Biochemist: The target is a hydrogenase maturation protease from Chloroflexota, and the site is a largely helical, mostly nonpolar patch on its surface. The binder is a 64-residue miniprotein.

Target sequence: MKMLILALGNPLRGDDGIGSAVLERLRETAVFPPTTTLIDGGTPGLETALTLQGYDQVIVIDAANIGGKPGDWKRFSLSDASLIQDANMNGTLHDAGFAEAVALAEALSILPPEIIIYGIQPEAIDWDLKLSPAVKNAIPAICQQIKTELSLVER

Starting binder: MPDAVDVDPRRLLRNGNYGRFIAVVRRLPNDPGLSPEEIEEIRRRIIEMLREYRRELYARRRRQ

Predicted structure:
């Protein structure tokens, strides 16, 4: 099974850096099999369709407007996105280019069969700020959930 | 490239018409003028266009 963990967002824009921060924490605290790839994707665009190609499962980590308080987070599958009205991928993920990349990958028949989204509610997305305390404090729980879901070895 | 596709997807991509680019790709399986073999060839060519686009994009980012 080939797996991708993809962080999205611009770490120079406050809480839009949450994906990068979670990815860094995962690198520090888990052992990954050789079939798992970790990519900091930055700001996605149409070329992200190629980044997705060839994986059996993708975990995406991004800031998302999920209707919660800062630092709240939700896990949902892309195949179930139509069932979550408040989590509309085109309007929910802060990095809107990912929805276009998914649409293109689907149209080209290169979309992975399973895509899971970890969307974290931001407090502030602005320039040259660190993560807000509420968002930063969510990182350990998000990492633990991902490690458990993928049955990763701790270290 | 098969002659049945009148819209030039490469031009849409270069001009930043991403929504229209996606719409063109989405319509391919249902185009009555294309055989399944032609559809697959066009799909392969679009993937190569995306690879070229990605290479150009990263080259621009490196110069900036």
């Amino acid at each position: 099974m080939k797996m991708l963990i993809l962080a999205l967002g611009n770490p120079l824009r406050g809480d839009d850096g949450i994906g990068s921060a979670v990815l860094e924490r995962l690198r520090e605290t888990a052992v990954f099999p050789p079939t798992t790839t970790l990519i900091d994707g930055g700001t996605p665009g149409l070329e992200t369709a190629l980044t997705l190609q060839g994986y059996d499962q993708v975990i995406v980590i991004d800031a998302a407007n999920i209707g919660g308080k800062p630092g709240d987070w939700k896990r949902f599958s892309l195949s179930d996105a139509s069932l979550i009205q408040d989590a509309n991928m085109n309007g929910t993920l802060h990095d809107a280019g990912f929805a276009e990349a998914v649409a293109l990958a689907e149209a080209l028949s290169i979309l992975p069969p399973e895509i899971i989204i970890y969307g974290i509610q931001p407090e502030a997305i602005d320039w040259d700020l660190k993560l807000s305390p509420a968002v930063k404090n969510a990182i350990p729980a998000i990492c633990q959930q991902i490690k458990t879901e993928l049955s990763l070895v701790e270290r | 490239m098969p002659d049945a596709v009148d819209v030039d997807p490469r031009r849409l991509l270069r001009n930043g018409n991403y929504g229209r680019f996606i719409a063109v790709v989405r319509r391919l399986p249902n185009d009555p003028g294309l055989s399944p073999e032609e559809i697959e060839e066009i799909r392969r060519r679009i993937i190569e266009m995306l690879r070229e686009y990605r290479r150009e994009l990263y080259a621009r980012r490196r110069r900036q």

How do they meet?

Structural biologist: Every structure and outcome here is a computed prediction, untested by experiment. From the binder's second helix, Tyr18, Phe21, Ile22 and Val25 together cover target Leu46, Glu100, Ala103, Leu104, Ala107 and Leu108. Its third helix runs from target Leu108 past Leu104 to target Leu50 and Glu47. Each variant is compared with the parent, the best design so far.

Biochemist: Binder Ile46 rests against target Leu108, and binder Tyr53 grazes target Glu47. Would Ile46 to Lys with Tyr53 to Asn be a step backward?

Structural biologist: Yes, predicted binding worsens greatly, and the variant has no reliable placement on the target. A charge beside leucine is plausibly costly, though losing the tyrosine ring may also matter.

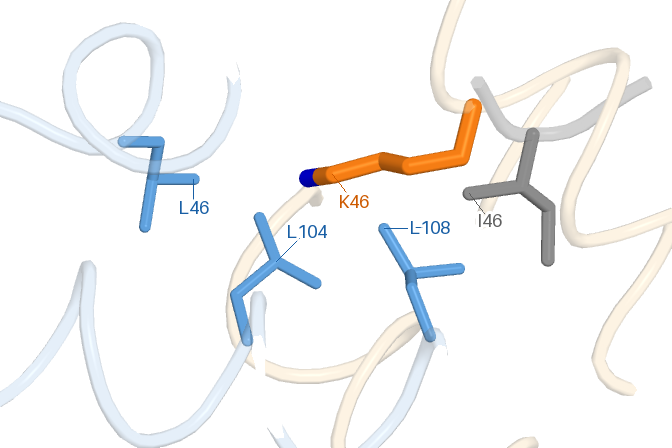
Binder Ile46 to Lys, overlaid on the parent's pose near target Leu46, Leu104 and Leu108, with the old side chain gray, the new one orange and target residues blue. Only one of the repeated predictions is pictured each time, with dashes for its possible hydrogen bonds; the text follows the consensus of the predictions, so the two can differ.

Biochemist: Binder Arg54 lies against target Glu47 and Leu50. What's the verdict on Arg54 to Ala, with Ile46 to Val beside target Leu108?

Structural biologist: Unfavorable: much weaker predicted binding. Valine still meets target Leu108, but alanine hardly reaches the arginine's partners. Binder Phe21 gains target Leu46, while binder Arg43 loses its hydrogen bond to the backbone of target Leu108. Removing a long, positive side chain beside glutamate is a likely contributor.

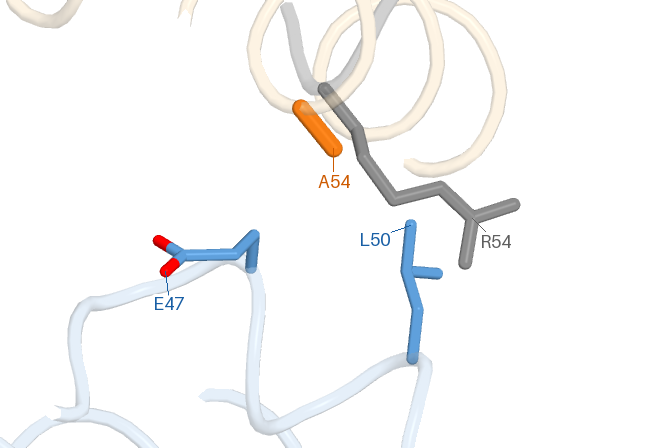
Binder Arg54 to Ala, with target Glu47 and Leu50.

Biochemist: Binder Tyr18 sits on target Leu46, and binder Phe21 on target Leu104. Does Tyr18 to Asp with Phe21 to Trp weaken binding?

Structural biologist: Yes, sharply, in the prediction. Tryptophan keeps target Leu104, but aspartate makes no lasting contact. Binder Arg43 shifts its hydrogen bonding to target Ser109 and the Ala107 backbone. A short acid probably covers leucine poorly, and the larger ring may also disturb the fit.

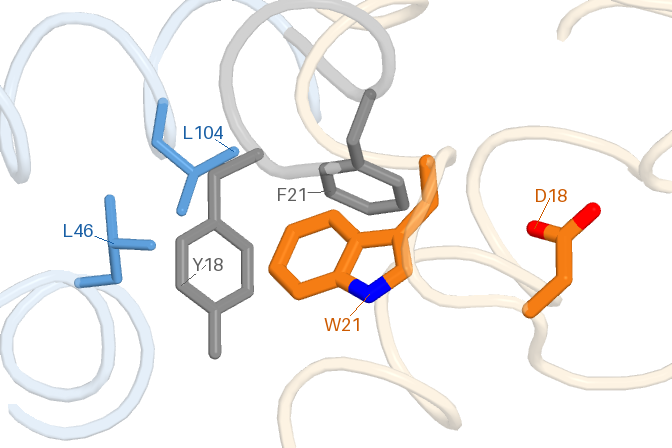
Binder Tyr18 to Asp and Phe21 to Trp near target Leu46 and Leu104, with the parent overlaid on the new pose.

Biochemist: Binder Tyr58 and Arg61 both brush target Glu47, the arginine also target Thr43. Is Tyr58 to Phe with Arg61 to Phe a neutral change?

Structural biologist: No, it's predicted to be very detrimental. Neither phenylalanine holds a contact. This polar edge may prefer polar partners, though such faint contacts hardly explain so large a loss.

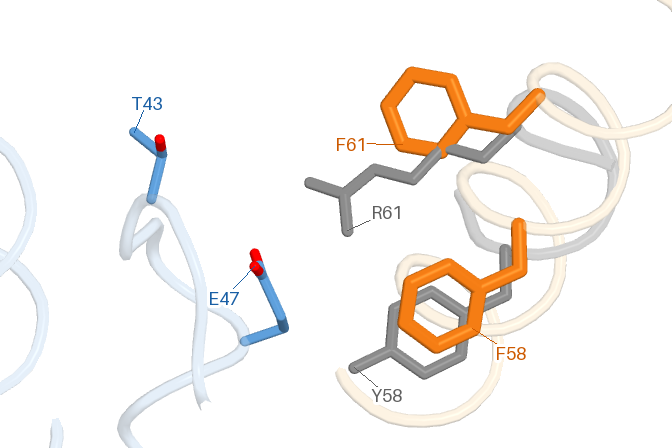
Binder Tyr58 to Phe and Arg61 to Phe, with target Thr43 and Glu47.

Biochemist: Binder Arg26 skims target Ala103 and Ala107, while binder Arg43 leans on target Leu108 and hydrogen-bonds to its backbone. Would Arg26 to Met with Arg43 to Tyr be a setback?

Structural biologist: Yes, computed binding is far worse, and no dependable pose emerges. Tyrosine may fit poorly where a flexible arginine lies, but both replacements remove a positive charge, and their effects can't be separated.

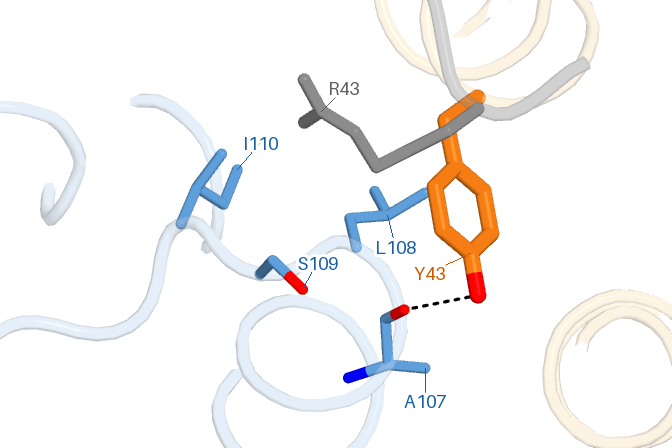
Binder Arg43 to Tyr, with target Ala107, Leu108, Ser109 and Ile110.

Biochemist: Binder Leu57 contacts target Glu47. What's the verdict on Leu57 to Ala, with Arg26 to Leu beside those two target alanines?

Structural biologist: Unfavorable: weaker predicted binding. Alanine lets go of the target, while the new leucine settles on target Ala103. Binder Pro29 reaches target Ala107, and binder Arg43 and Arg51 gain hydrogen bonds to the target's Ala107 backbone and Gln53, respectively. However, binder Ile22 loses target Ala103 and Leu104, and binder Val25 loses target Ala107. The lost packing seems to outweigh the gains.

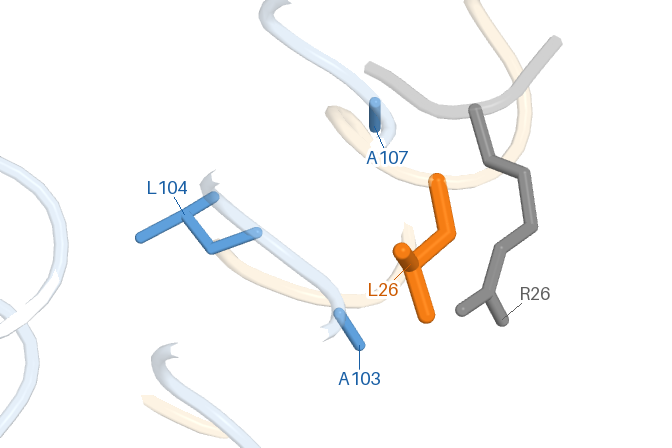
Binder Arg26 to Leu, with target Ala103, Leu104 and Ala107.

Biochemist: Binder Arg54 and Leu57 share target Glu47, and the arginine also covers target Leu50. Does Arg54 to Lys with Leu57 to His weaken binding?

Structural biologist: Yes, the predicted loss is large. Lysine keeps only the glutamate, which histidine scarcely reaches. A positive charge at binder position 54 apparently isn't enough when the packing around it thins.

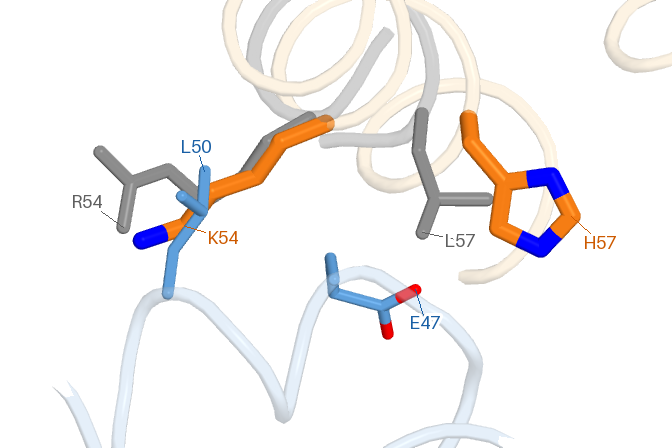
Binder Arg54 to Lys and Leu57 to His, with target Glu47 and Leu50.

Biochemist: Back at the binder's light contacts with target Thr43 and Glu47, is Tyr58 to Phe with Arg61 to Lys neutral?

Structural biologist: No, it's detrimental to modelled binding. Neither new residue stays in contact, and binder Ile22 loses target Ala103. The drop is smaller than with two phenylalanines, suggesting that binder position 61 tolerates a flexible, positive side chain better than a nonpolar ring.

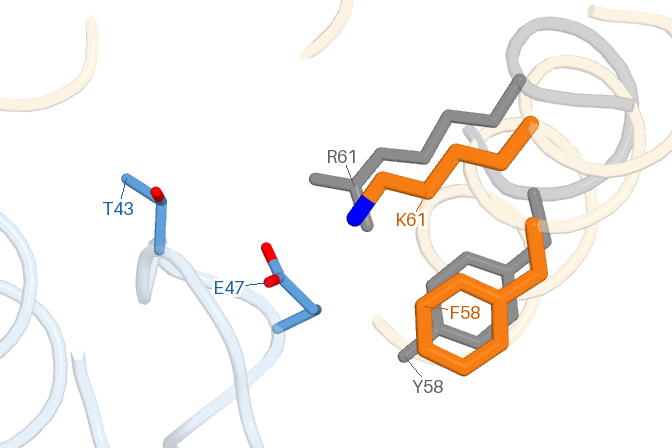
Binder Tyr58 to Phe and Arg61 to Lys, with target Thr43 and Glu47.

Biochemist: The binder's Leu50 nestles against the target's Leu50 and Leu104, and binder Leu57 against target Glu47. Would Leu50 to Arg with Leu57 to Arg be a step backward?

Structural biologist: Yes, predicted binding falls steeply, leaving no trustworthy pose. Arginine could in principle pair with the glutamate, but burying another between target leucines probably costs more.

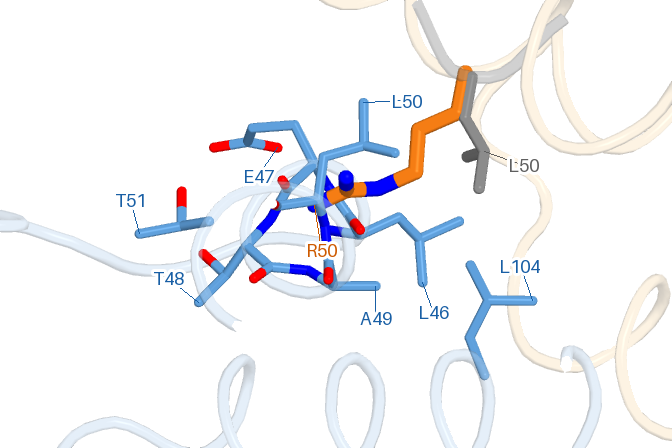
Binder Leu50 to Arg, overlaid on the parent's pose near target Leu46, Glu47, Leu50 and Leu104.

Biochemist: Binder Asp8 has no regular partner on the target, and binder Tyr18 covers target Leu46. What's the verdict on Asp8 to Arg with Tyr18 to His?

Structural biologist: Favorable: stronger predicted binding, so this variant succeeds the starting design as parent. Histidine still covers target Leu46, the new arginine makes no steady contact, and binder Arg43 loses its backbone hydrogen bond. A smaller polar ring may suit a spot near target Glu100, or the charge reversal may help from a distance.

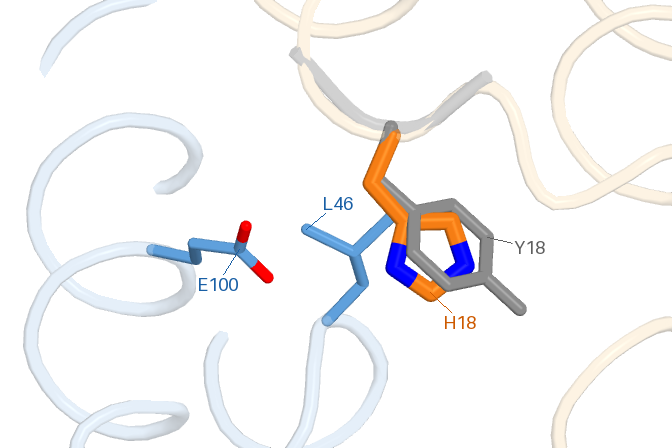
Binder Tyr18 to His, with target Leu46 and Glu100.

Biochemist: Binder Leu13 just reaches target Leu46, and binder Val25 tucks among target Leu104, Ala107 and Leu108. Does Leu13 to Trp with Val25 to Tyr weaken binding?

Structural biologist: Yes, severely, by the prediction, and the binder's placement becomes uncertain. Both replacements add bulk, and I suspect valine's niche is too tight for tyrosine.

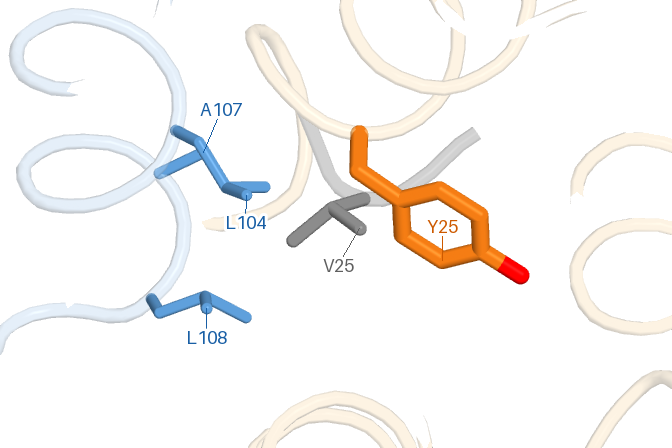
Binder Val25 to Tyr, with target Leu104, Ala107 and Leu108.

Biochemist: Binder Arg51 lies along target Leu50, and binder Leu57 along target Glu47. Is Arg51 to Ile with Leu57 to Met neutral for binding?

Structural biologist: No, it's predicted to be detrimental. Both positions keep their partners, so the contacts don't explain the loss.

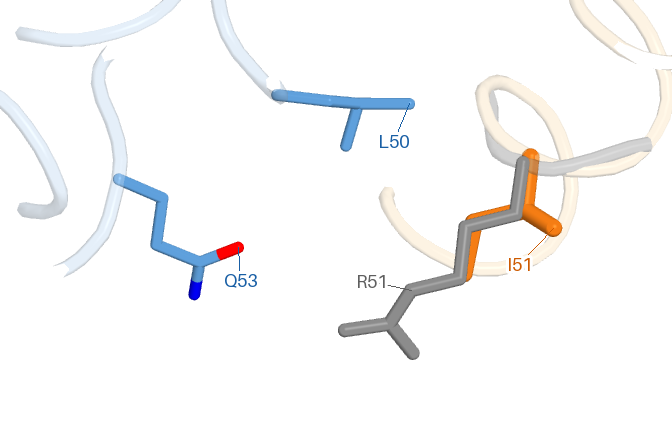
Binder Arg51 to Ile, with target Leu50 and Gln53.

Biochemist: Binder Arg51 and Arg54 both touch target Leu50, the latter also target Glu47. Would Arg51 to Glu with Arg54 to Lys set the binder back?

Structural biologist: Yes, expected binding worsens, although those contacts all survive. An added acid near target Glu47 may be repelled, or lysine may be an imperfect substitute for arginine's broad, charged tip.

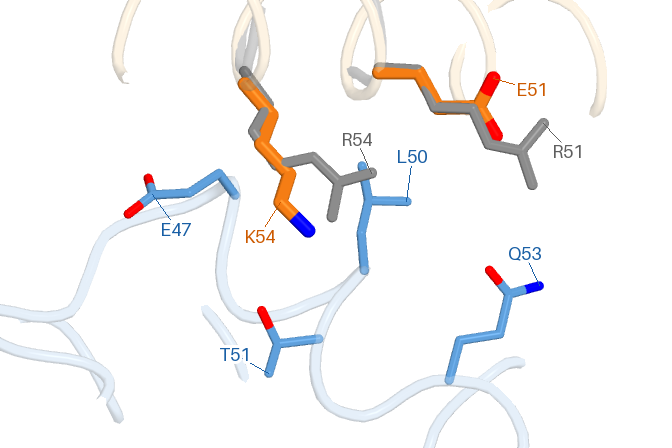
Binder Arg51 to Glu and Arg54 to Lys, with target Glu47, Leu50, Thr51 and Gln53.

Biochemist: Binder Arg54 spans target Glu47 and Leu50, while binder Tyr58 only grazes the glutamate. What's the verdict on Arg54 to His with Tyr58 to Met?

Structural biologist: Unfavorable: far weaker computed binding. Histidine keeps only target Glu47, methionine finds no stable partner, and binder Leu57 slips off that glutamate. Binder Arg43 regains its hydrogen bond to target Leu108, apparently too little to offset the lost packing.

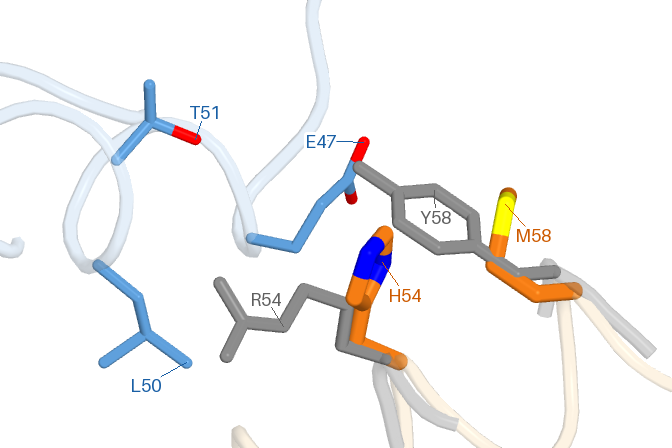
Binder Arg54 to His and Tyr58 to Met, with target Glu47, Leu50 and Thr51.

Biochemist: Binder Arg20 makes no lasting target contact, and binder Ile46 meets target Leu108. Does Arg20 to Glu with Ile46 to Ala weaken binding?

Structural biologist: Yes, predicted binding drops heavily. Alanine hardly reaches target Leu108, and binder Val25 loses target Leu104. The smaller side chain probably loosens this nonpolar cluster, though the charge reversal could contribute.

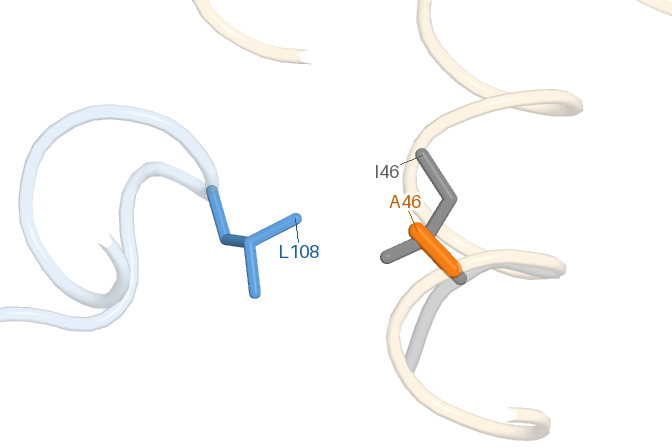
Binder Ile46 to Ala, with target Leu108.

Biochemist: Asp6 and Pro9, in the binder's first helix, have no consistent target partners. Is Asp6 to Val with Pro9 to Leu a neutral change?

Structural biologist: No, it's beneficial to predicted binding, and this variant becomes the parent. Neither new residue engages the target, and binder Ile47 loses target Leu108, so the contacts offer no explanation. Replacing proline may steady the helix, or shedding an acid may help near the target's glutamates.

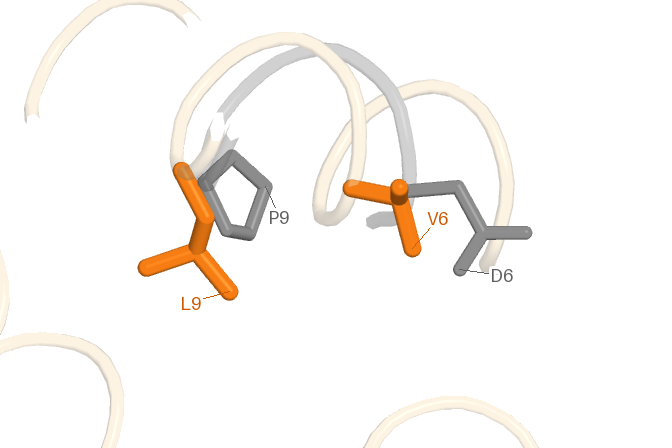
Binder Asp6 to Val and Pro9 to Leu, with no target residue close enough to draw.

Biochemist: Which design is best overall?

Structural biologist: That one, carrying Asp6 to Val, Asp8 to Arg, Pro9 to Leu and Tyr18 to His. Its predicted binding is far better than the starting design's, and its interface is modelled with confidence.

Final binder: MPDAVVVRLRRLLRNGNHGRFIAVVRRLPNDPGLSPEEIEEIRRRIIEMLREYRRELYARRRRQ

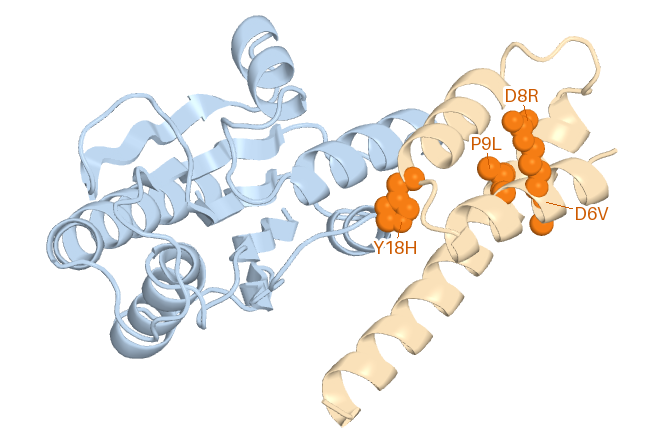
The whole final complex, with the target pale blue, the binder pale orange and side chains that differ from the start as orange spheres.

Biochemist: So what does this target want from a binder?

Structural biologist: The predictions favor closely fitted nonpolar side chains over the target's leucines, supplied by binder Phe21, Ile22, Val25, Ile46 and Leu50. Beside them, they favor a ring at binder position 18, where the final histidine covers target Leu46 and hydrogen-bonds to target Glu100. Around target Glu47 and Leu50, they favor keeping the binder's long Arg51 and Arg54, along with its Tyr53 and Leu57, and its polar Tyr58 and Arg61 at the edge. The backbone hydrogen bond from binder Arg43 appears dispensable.

Because the replacements come in pairs, these single-position preferences remain inferences. Both improvements remove an aspartate from the binder's first helix, so positions outside the interface deserve attention too. On the binder, the predictions argue against charge at 46 or 50, a bulky ring at 25, acids at 18 or 51, and shorter side chains at 46, 54 or 57.